# Design review: a nanobody against a DUF4288 domain-containing protein

The nanobody covered a mostly helical surface of its target, a DUF4288 domain-containing protein from Magnetococcaceae. One helix presented aromatic and aliphatic side chains among acidic ones and ran into a charged loop. A second helical stretch offered glutamates and glutamines.

Target sequence: MIEYMVKPELQLVIAEFIGDIPFDELLYWHLELAARDDYQAHYFGLADMRRANMLATPQEVAELDALNEEQQIVTGRWAVLVATPREAAMAAHYENLKGSKHPMRYFSTLQAAAEYLEFDLTGYLPEEV

Starting nanobody: QVQLQESGGGLVQAGGSLRLSCAASRSLKDKTIFNWYRQPPGMQRELVATISKEKYTYYADSVKGRFTISRDRARNTVYLQMNSLKPEDTGVYYCNAIERDYPGSRGDEYWGQGTQVTVSS

In silico complex, binder last:
């Protein structure tokens, strides 16, 4: 399940990913976000994945990366919030090896994600899950 | 309470073209997500193409550059133009629609009964 809000006055998207998240739900979320009248590609975003089980395969992740490169759905700075520092370190290492062009970073604390986004996230998401 | 009816399948030689149609029994919301899936013989069903709001499209790598999805709101119909067909494109093609009030909400999902596409060498 993906629950999210677009805050155009803040140029920000806040998304919470909960439970099993298959590739088709990620795909639909990208296409639906791009189609919103109150969204622009340069908005910053938070993807809270602390309660998510991401089911996309590496091949499917590569297809989403290619989709975004082609269609420029997301171009702004994005913070991905994961459950543990180990997960954040592993994801950051993978992103460096991939050479991803989209400015996306992984964090294990809400405070670190907020610093990267240059926005105070207090009141929008719980600090701990 | 929405019926999706596929048509346009059949037998075609490799290198040929087909256009599949998926007619909906009523008008669906502008933001409705439409998919084409296919099930090759003896294999799992796989996603082929997706369209949202007539503009935002996805294609599986295996069909990219050869297939085009489009939507005609006036006819309540979604199309799959299939060019440069290969024997590997053989399978039953299903239309699917996801009608939601807003992104990420629970919505209604509709499936067609499928249309057979057979590509001979």
């Amino acid at each position: 399940m993906i629950e999210y809000m677009v805050k155009p006055e803040l140029q920000l998207v806040i998304a919470e990913f909960i439970g099993d998240i298959p590739f088709d739900e990620l795909l639909y979320w990208h296409l639906e976000l791009a189609a919103r009248d109150d969204y622009q590609a340069h908005y910053f975003g938070l993807a809270d994945m602390r309660r998510a089980n991401m089911l996309a395969t590496p091949q499917e992740v590569a297809e989403l990366d290619a989709l975004n490169e082609e269609q420029q759905i997301v171009t702004g700075r994005w913070a991905v919030l994961v459950a543990t520092p180990r997960e954040a370190a592993m994801a950051a290492h993978y992103e460096n090896l991939k050479g991803s062009k989209h400015p996306m970073r992984y964090f294990s604390t809400l405070q670190a994600a907020a610093e990267y986004l240059e926005f105070d996230l207090t009141g929008y998401l719980p600090e701990e899950v | 309470q929405v019926q999706l009816q596929e048509s346009g399948g059949g037998l075609v030689q490799a290198g040929g073209s087909l256009r599949l149609s998926c007619a909906a029994s009523r008008s669906l919301k502008d933001k409705t997500i439409f998919n084409w899936y296919r099930q090759p013989p003896g294999m799992q069903r796989e996603l082929v193409a997706t369209i949202s709001k007539e503009k935002y499209t996805y294609y599986a790598d295996s069909v990219k550059g050869r297939f085009t999805i489009s939507r005609d709101r006036a006819r309540n119909t979604v199309y799959l133009q299939m060019n440069s067909l290969k024997p590997e494109d053989t399978g039953v093609y299903y239309c699917n629609a996801i009608e939601r009030d807003y992104p990420g909400s629970r919505g209604d999902e509709y499936w067609g009964q499928g249309t057979q596409v057979t590509v001979s060498s």

Residues were numbered sequentially along each chain, without an antibody numbering scheme. All structures were predicted, and every effect came from comparing computed interfaces rather than from measurement. Each mutant was built on and compared with the template, meaning the best design up to that point.

## CDR2 and CDR3 along the target helix and its adjoining loop

The first mutant carried Y56→L in CDR2, where the tyrosine lay against target L31, A34 and A35 and hydrogen-bonded to the backbone of A34. The modelled interaction became much weaker. No reliable bound arrangement emerged, so the leucine's contacts could not be read. Leucine is hydrophobic but has neither a flat ring nor a hydroxyl, and either loss may have mattered at the end of this helix.

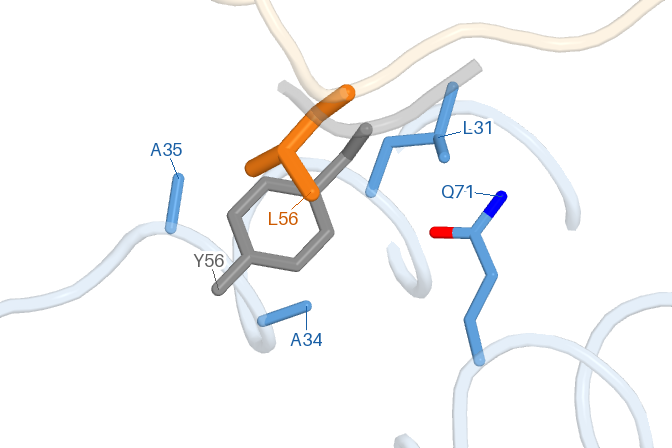
Binder Y56→L beside target L31, A34, A35 and Q71, with the old side chain in gray, the new one in orange and target residues in blue. Each close-up shows one of several predicted models, with close polar atoms joined by dashes; the text follows the consensus of the predictions, so the two can differ.

In CDR3, R100→S replaced an arginine that formed salt bridges with target E25 and E32 and also rested against E32. This was predicted to impair binding severely, and the nanobody's placement became uncertain. A short, neutral serine probably could neither reach the glutamates nor offset their charge.

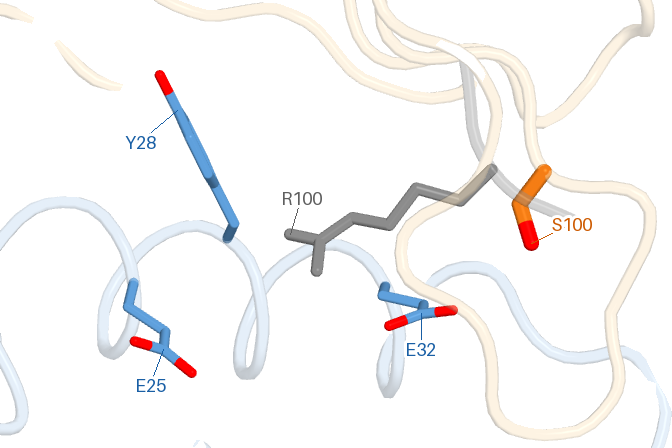
Binder R100→S with target E25, Y28 and E32.

K53→L altered a CDR2 lysine that touched target A35, hydrogen-bonded to its backbone and paired with target D37. The result was a far weaker modelled interaction, with no dependable binding geometry. Leucine could imitate the hydrocarbon stem of lysine but not its charged tip, which suggested that the acidic loop favored a positive partner.

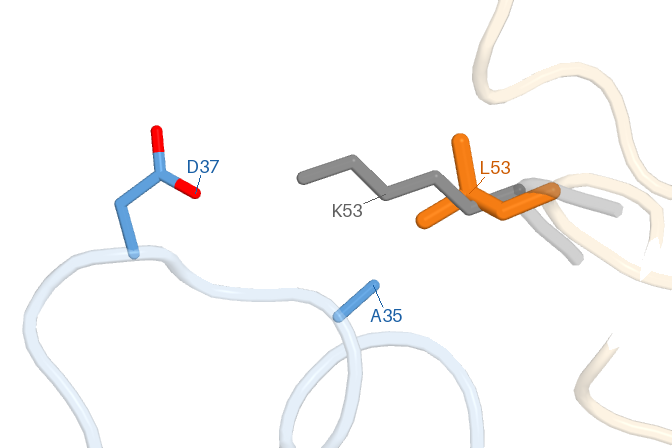
Binder K53→L near target A35 and D37.

## The patch around target Y28 and L31

The substitution I33→V shortened a CDR1 side chain that sat against target Y28 and E32. Predicted binding fell sharply, and the complex could not be modelled with confidence. Valine is only one carbon smaller than isoleucine, so the packing here appeared to depend closely on reach.

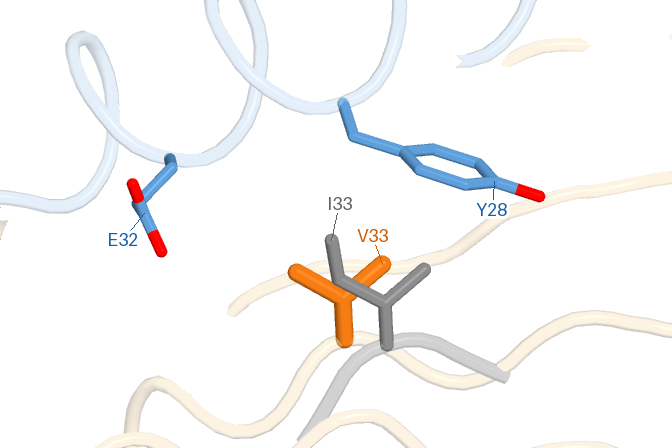
Binder I33→V next to target Y28 and E32.

N35→S + T50→W changed two binder residues on the same patch. N35 had touched and hydrogen-bonded to target Y28, while T50 had lain against target Y28 and L31. Together the substitutions made the modelled interaction much weaker and left no trustworthy view of the new contacts. Serine may have been too short for the hydrogen bond, or tryptophan too bulky for the space, but neither was tested alone.

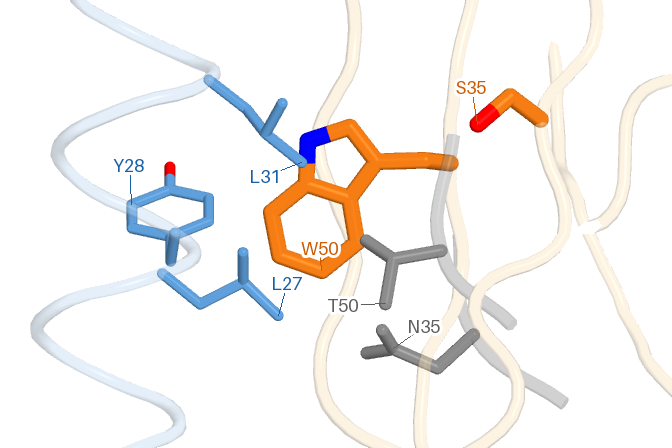
Binder N35→S + T50→W with target L27, Y28 and L31.

With I33→N, the binder isoleucine contacting target Y28 and E32 gave way to an amide of similar size. A large loss of predicted binding followed, and the nanobody had no well-defined position. Burying an amide costs its hydrogen bonds to water, and this site probably offered little in return.

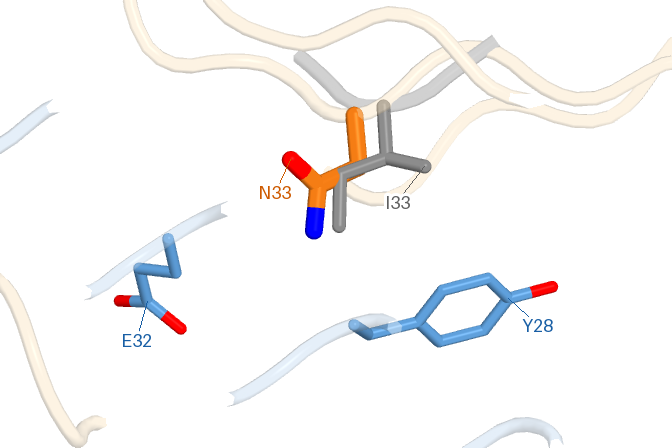
Binder I33→N alongside target Y28 and E32.

## The helix end and the CDR3 contacts

Y56→I exchanged the binder tyrosine that covered target L31, A34 and A35 and bonded to the A34 backbone. The modelled interaction weakened greatly, leaving the isoleucine's contacts unresolved. Since leucine had fared similarly, hydrophobicity alone seemed insufficient, although neither mutant separated the role of the ring from that of the hydroxyl.

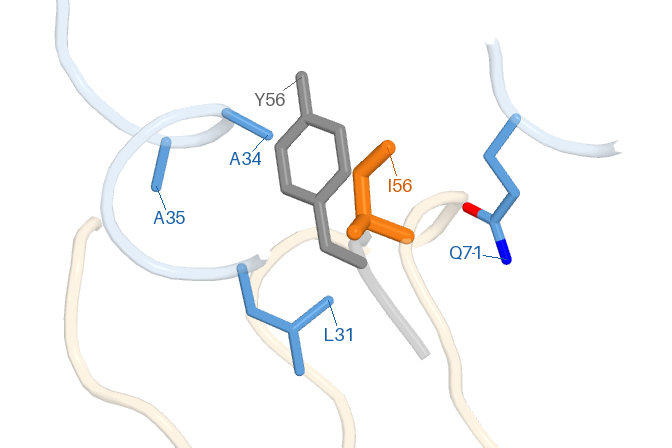
Binder Y56→I among target L31, A34, A35 and Q71.

In the mutant P103→I, isoleucine took the place of a CDR3 proline that leaned on target Y4 and E32. It was predicted to impair binding heavily, and no credible docking was obtained. Proline restricts the backbone, so the cause could have been a change in loop shape as well as in direct packing.

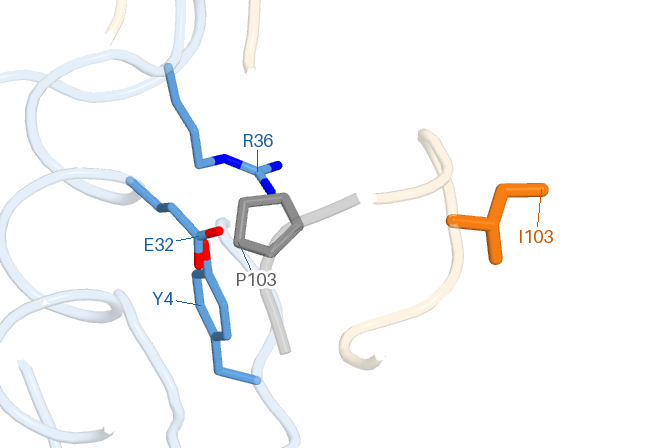
Binder P103→I, overlaid on the template's pose, with target Y4, E32 and R36.

I98→E introduced a carboxylate where the CDR3 isoleucine had met target Y28. Here the modelled interaction grew far weaker, with too uncertain a structure to assign contacts. The glutamate likely gave up nonpolar packing while bringing negative charge toward an already acidic helix. The starting nanobody remained the template.

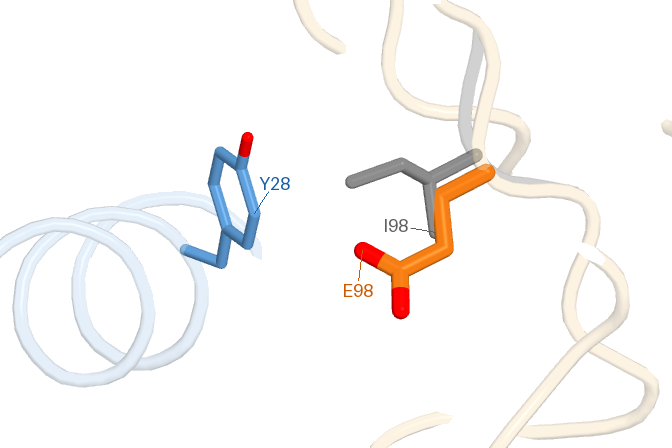
Binder I98→E beside target Y28.

## Around target L31 and E32

I33→L moved the branch point of the binder side chain lying against target Y28 and E32, without changing its size. The modelled interaction got stronger, and this mutant became the template. L33 kept the same partners, and binder framework residue Y37 gained a hydrogen bond to target D24. Meanwhile, binder Y56 lost contact with target L31, and binder R100 lost its salt bridge to target E25.

Taken with the valine and asparagine results, this suggested that position 33 needed a nonpolar side chain of sufficient length. Leucine's shape may also have let the nanobody settle a little differently on the helix.

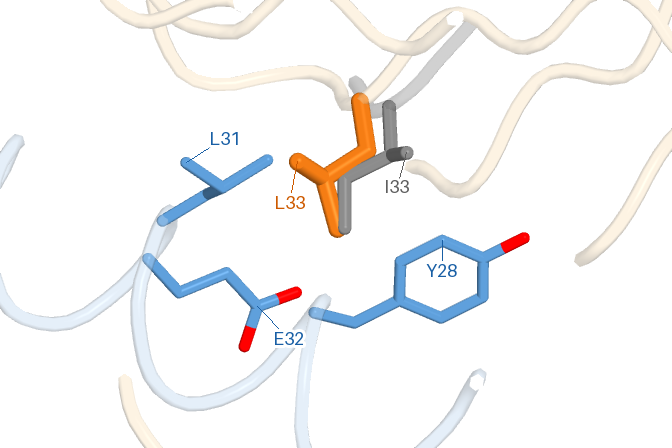
Binder I33→L with target Y28, L31 and E32.

S52→N + D101→P combined a change to a CDR2 serine touching target L31 with one to a CDR3 aspartate that had no persistent target contact. The pair was predicted to improve binding, and both substitutions joined L33 in the template. N52 hydrogen-bonded to the backbone of target L31, while P101 found no lasting partner. The new bond may have helped, as may a stiffer CDR3 or the removal of a negative charge, but their contributions could not be separated.

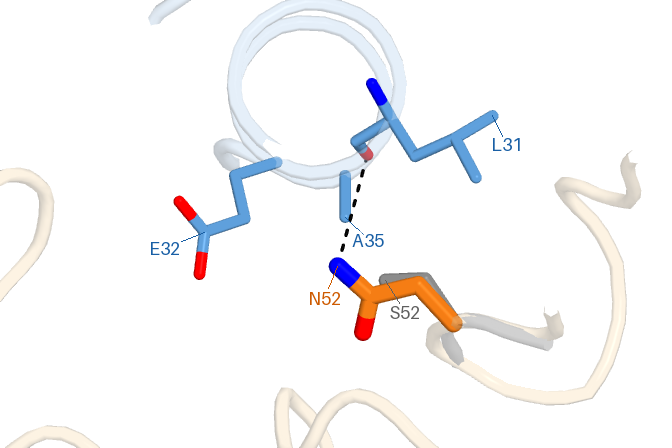
Binder S52→N near target L31, E32 and A35.

## CDR2 and the margins of the interface

E54→R reversed the charge of a CDR2 residue that made no consistent contact with the target. The modelled interaction was much weaker, the binding geometry was unreliable, and the template kept E54. No lost contact of the glutamate explained this. An arginine next to binder K53 might have disturbed the loop, despite the apparent appeal of positive charge against an acidic surface.

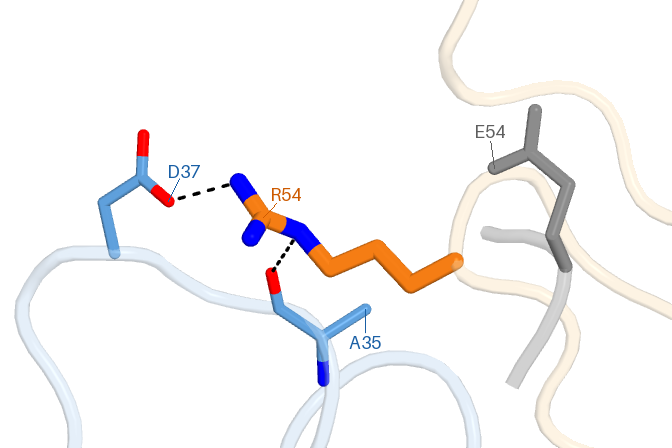
Binder E54→R with target A35 and D37.

Further along CDR2, T57→I replaced a threonine whose backbone hydrogen-bonded to target Q71. Predicted binding improved, so I57 was carried forward. The same backbone bond persisted, and the contacts gave no clear reason for the gain. Isoleucine, which is β-branched like threonine, may have preserved the extended backbone while packing better within the nanobody.

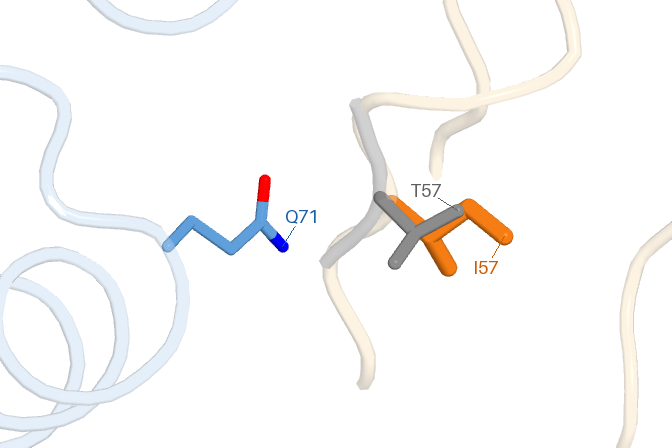
Binder T57→I beside target Q71.

E54→R was then made on the template containing I57, where the glutamate still had no regular target partner. It was predicted to impair binding, though less drastically than before, and was not retained. R54 made no stable contact either. Binder K53 recovered its hydrogen bond to the target A35 backbone, which had lapsed since the starting design, showing that an added bond need not mean a stronger modelled interaction. The cause of the decline remained unclear.

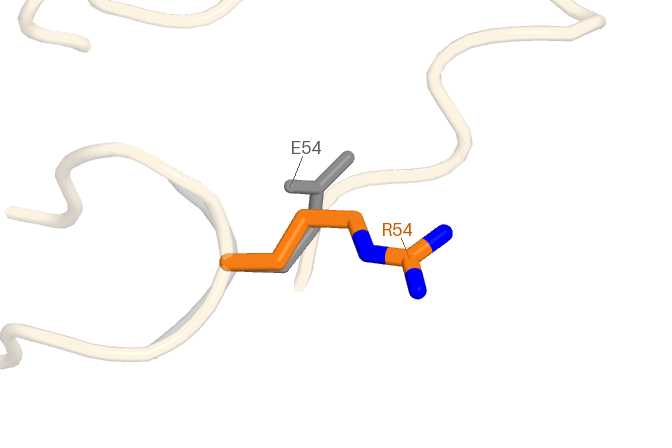
Binder E54→R, with no target residue near enough to be drawn.

D30→S + K53→N removed opposite charges from the binder. D30 in CDR1 had no sustained target contact, whereas K53 rested on target A35 and formed a salt bridge with target D37. The modelled interaction weakened sharply, and the template stayed as it was. Neither S30 nor N53 engaged the target consistently. Loss of the lysine was the likelier cause, given the earlier K53→L result, although an effect of D30→S could not be excluded.

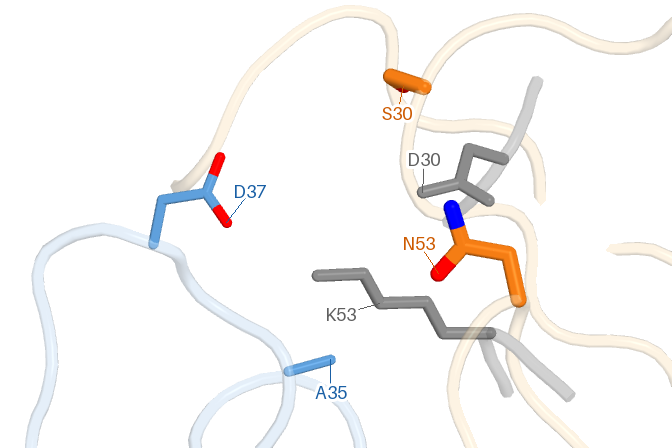
Binder D30→S + K53→N with target A35 and D37.

## The whole interface

The best design carried I33→L + S52→N + T57→I + D101→P. Its modelled interaction was far stronger than that of the starting nanobody, although the interface was predicted with only moderate confidence.

Final nanobody: QVQLQESGGGLVQAGGSLRLSCAASRSLKDKTLFNWYRQPPGMQRELVATINKEKYIYYADSVKGRFTISRDRARNTVYLQMNSLKPEDTGVYYCNAIERPYPGSRGDEYWGQGTQVTVSS

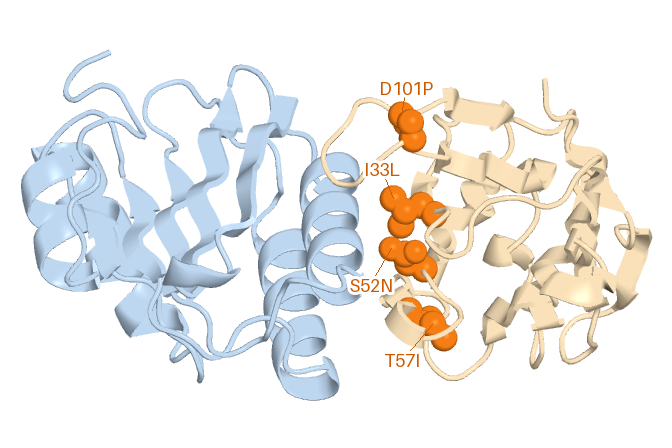
The final complex, with the target in pale blue, the binder in pale orange and the side chains that differ from the start as orange spheres.

The predictions favored closely fitted packing around target Y28 and L31. Binder L33, T50 and I98 supplied it, with leucine the best of the residues tried at position 33. Hydrogen bonds surrounded this patch, running from binder N35 to target Y28, from binder Y37 to target D24 and Y28, and from binder N52 to the target L31 backbone. At the helix end, tyrosine was preferred to aliphatic residues at binder position 56. Proline was preferred to isoleucine at position 103, where it finally lay against target R36.

Positive charge was favored where it had a definite partner, as with binder K53 at target D37 and binder R100 at target E32. Binder K31 also paired with D37 in the final model. Isoleucine was preferred to threonine at binder position 57, whose backbone held target Q71. Binder Y58 contacted target F23, L27 and E63, binder D61 met target Q59 and the like-charged E63, and binder K64 paired with target E70, but these binder positions were never varied.

The predictions argued against a smaller or polar residue at binder position 33, an acid at 98, arginine at 54, and the combination of serine at 35 with tryptophan at 50. They also disfavored giving up the tyrosine at 56, the proline at 103 or the basic side chains at 53 and 100.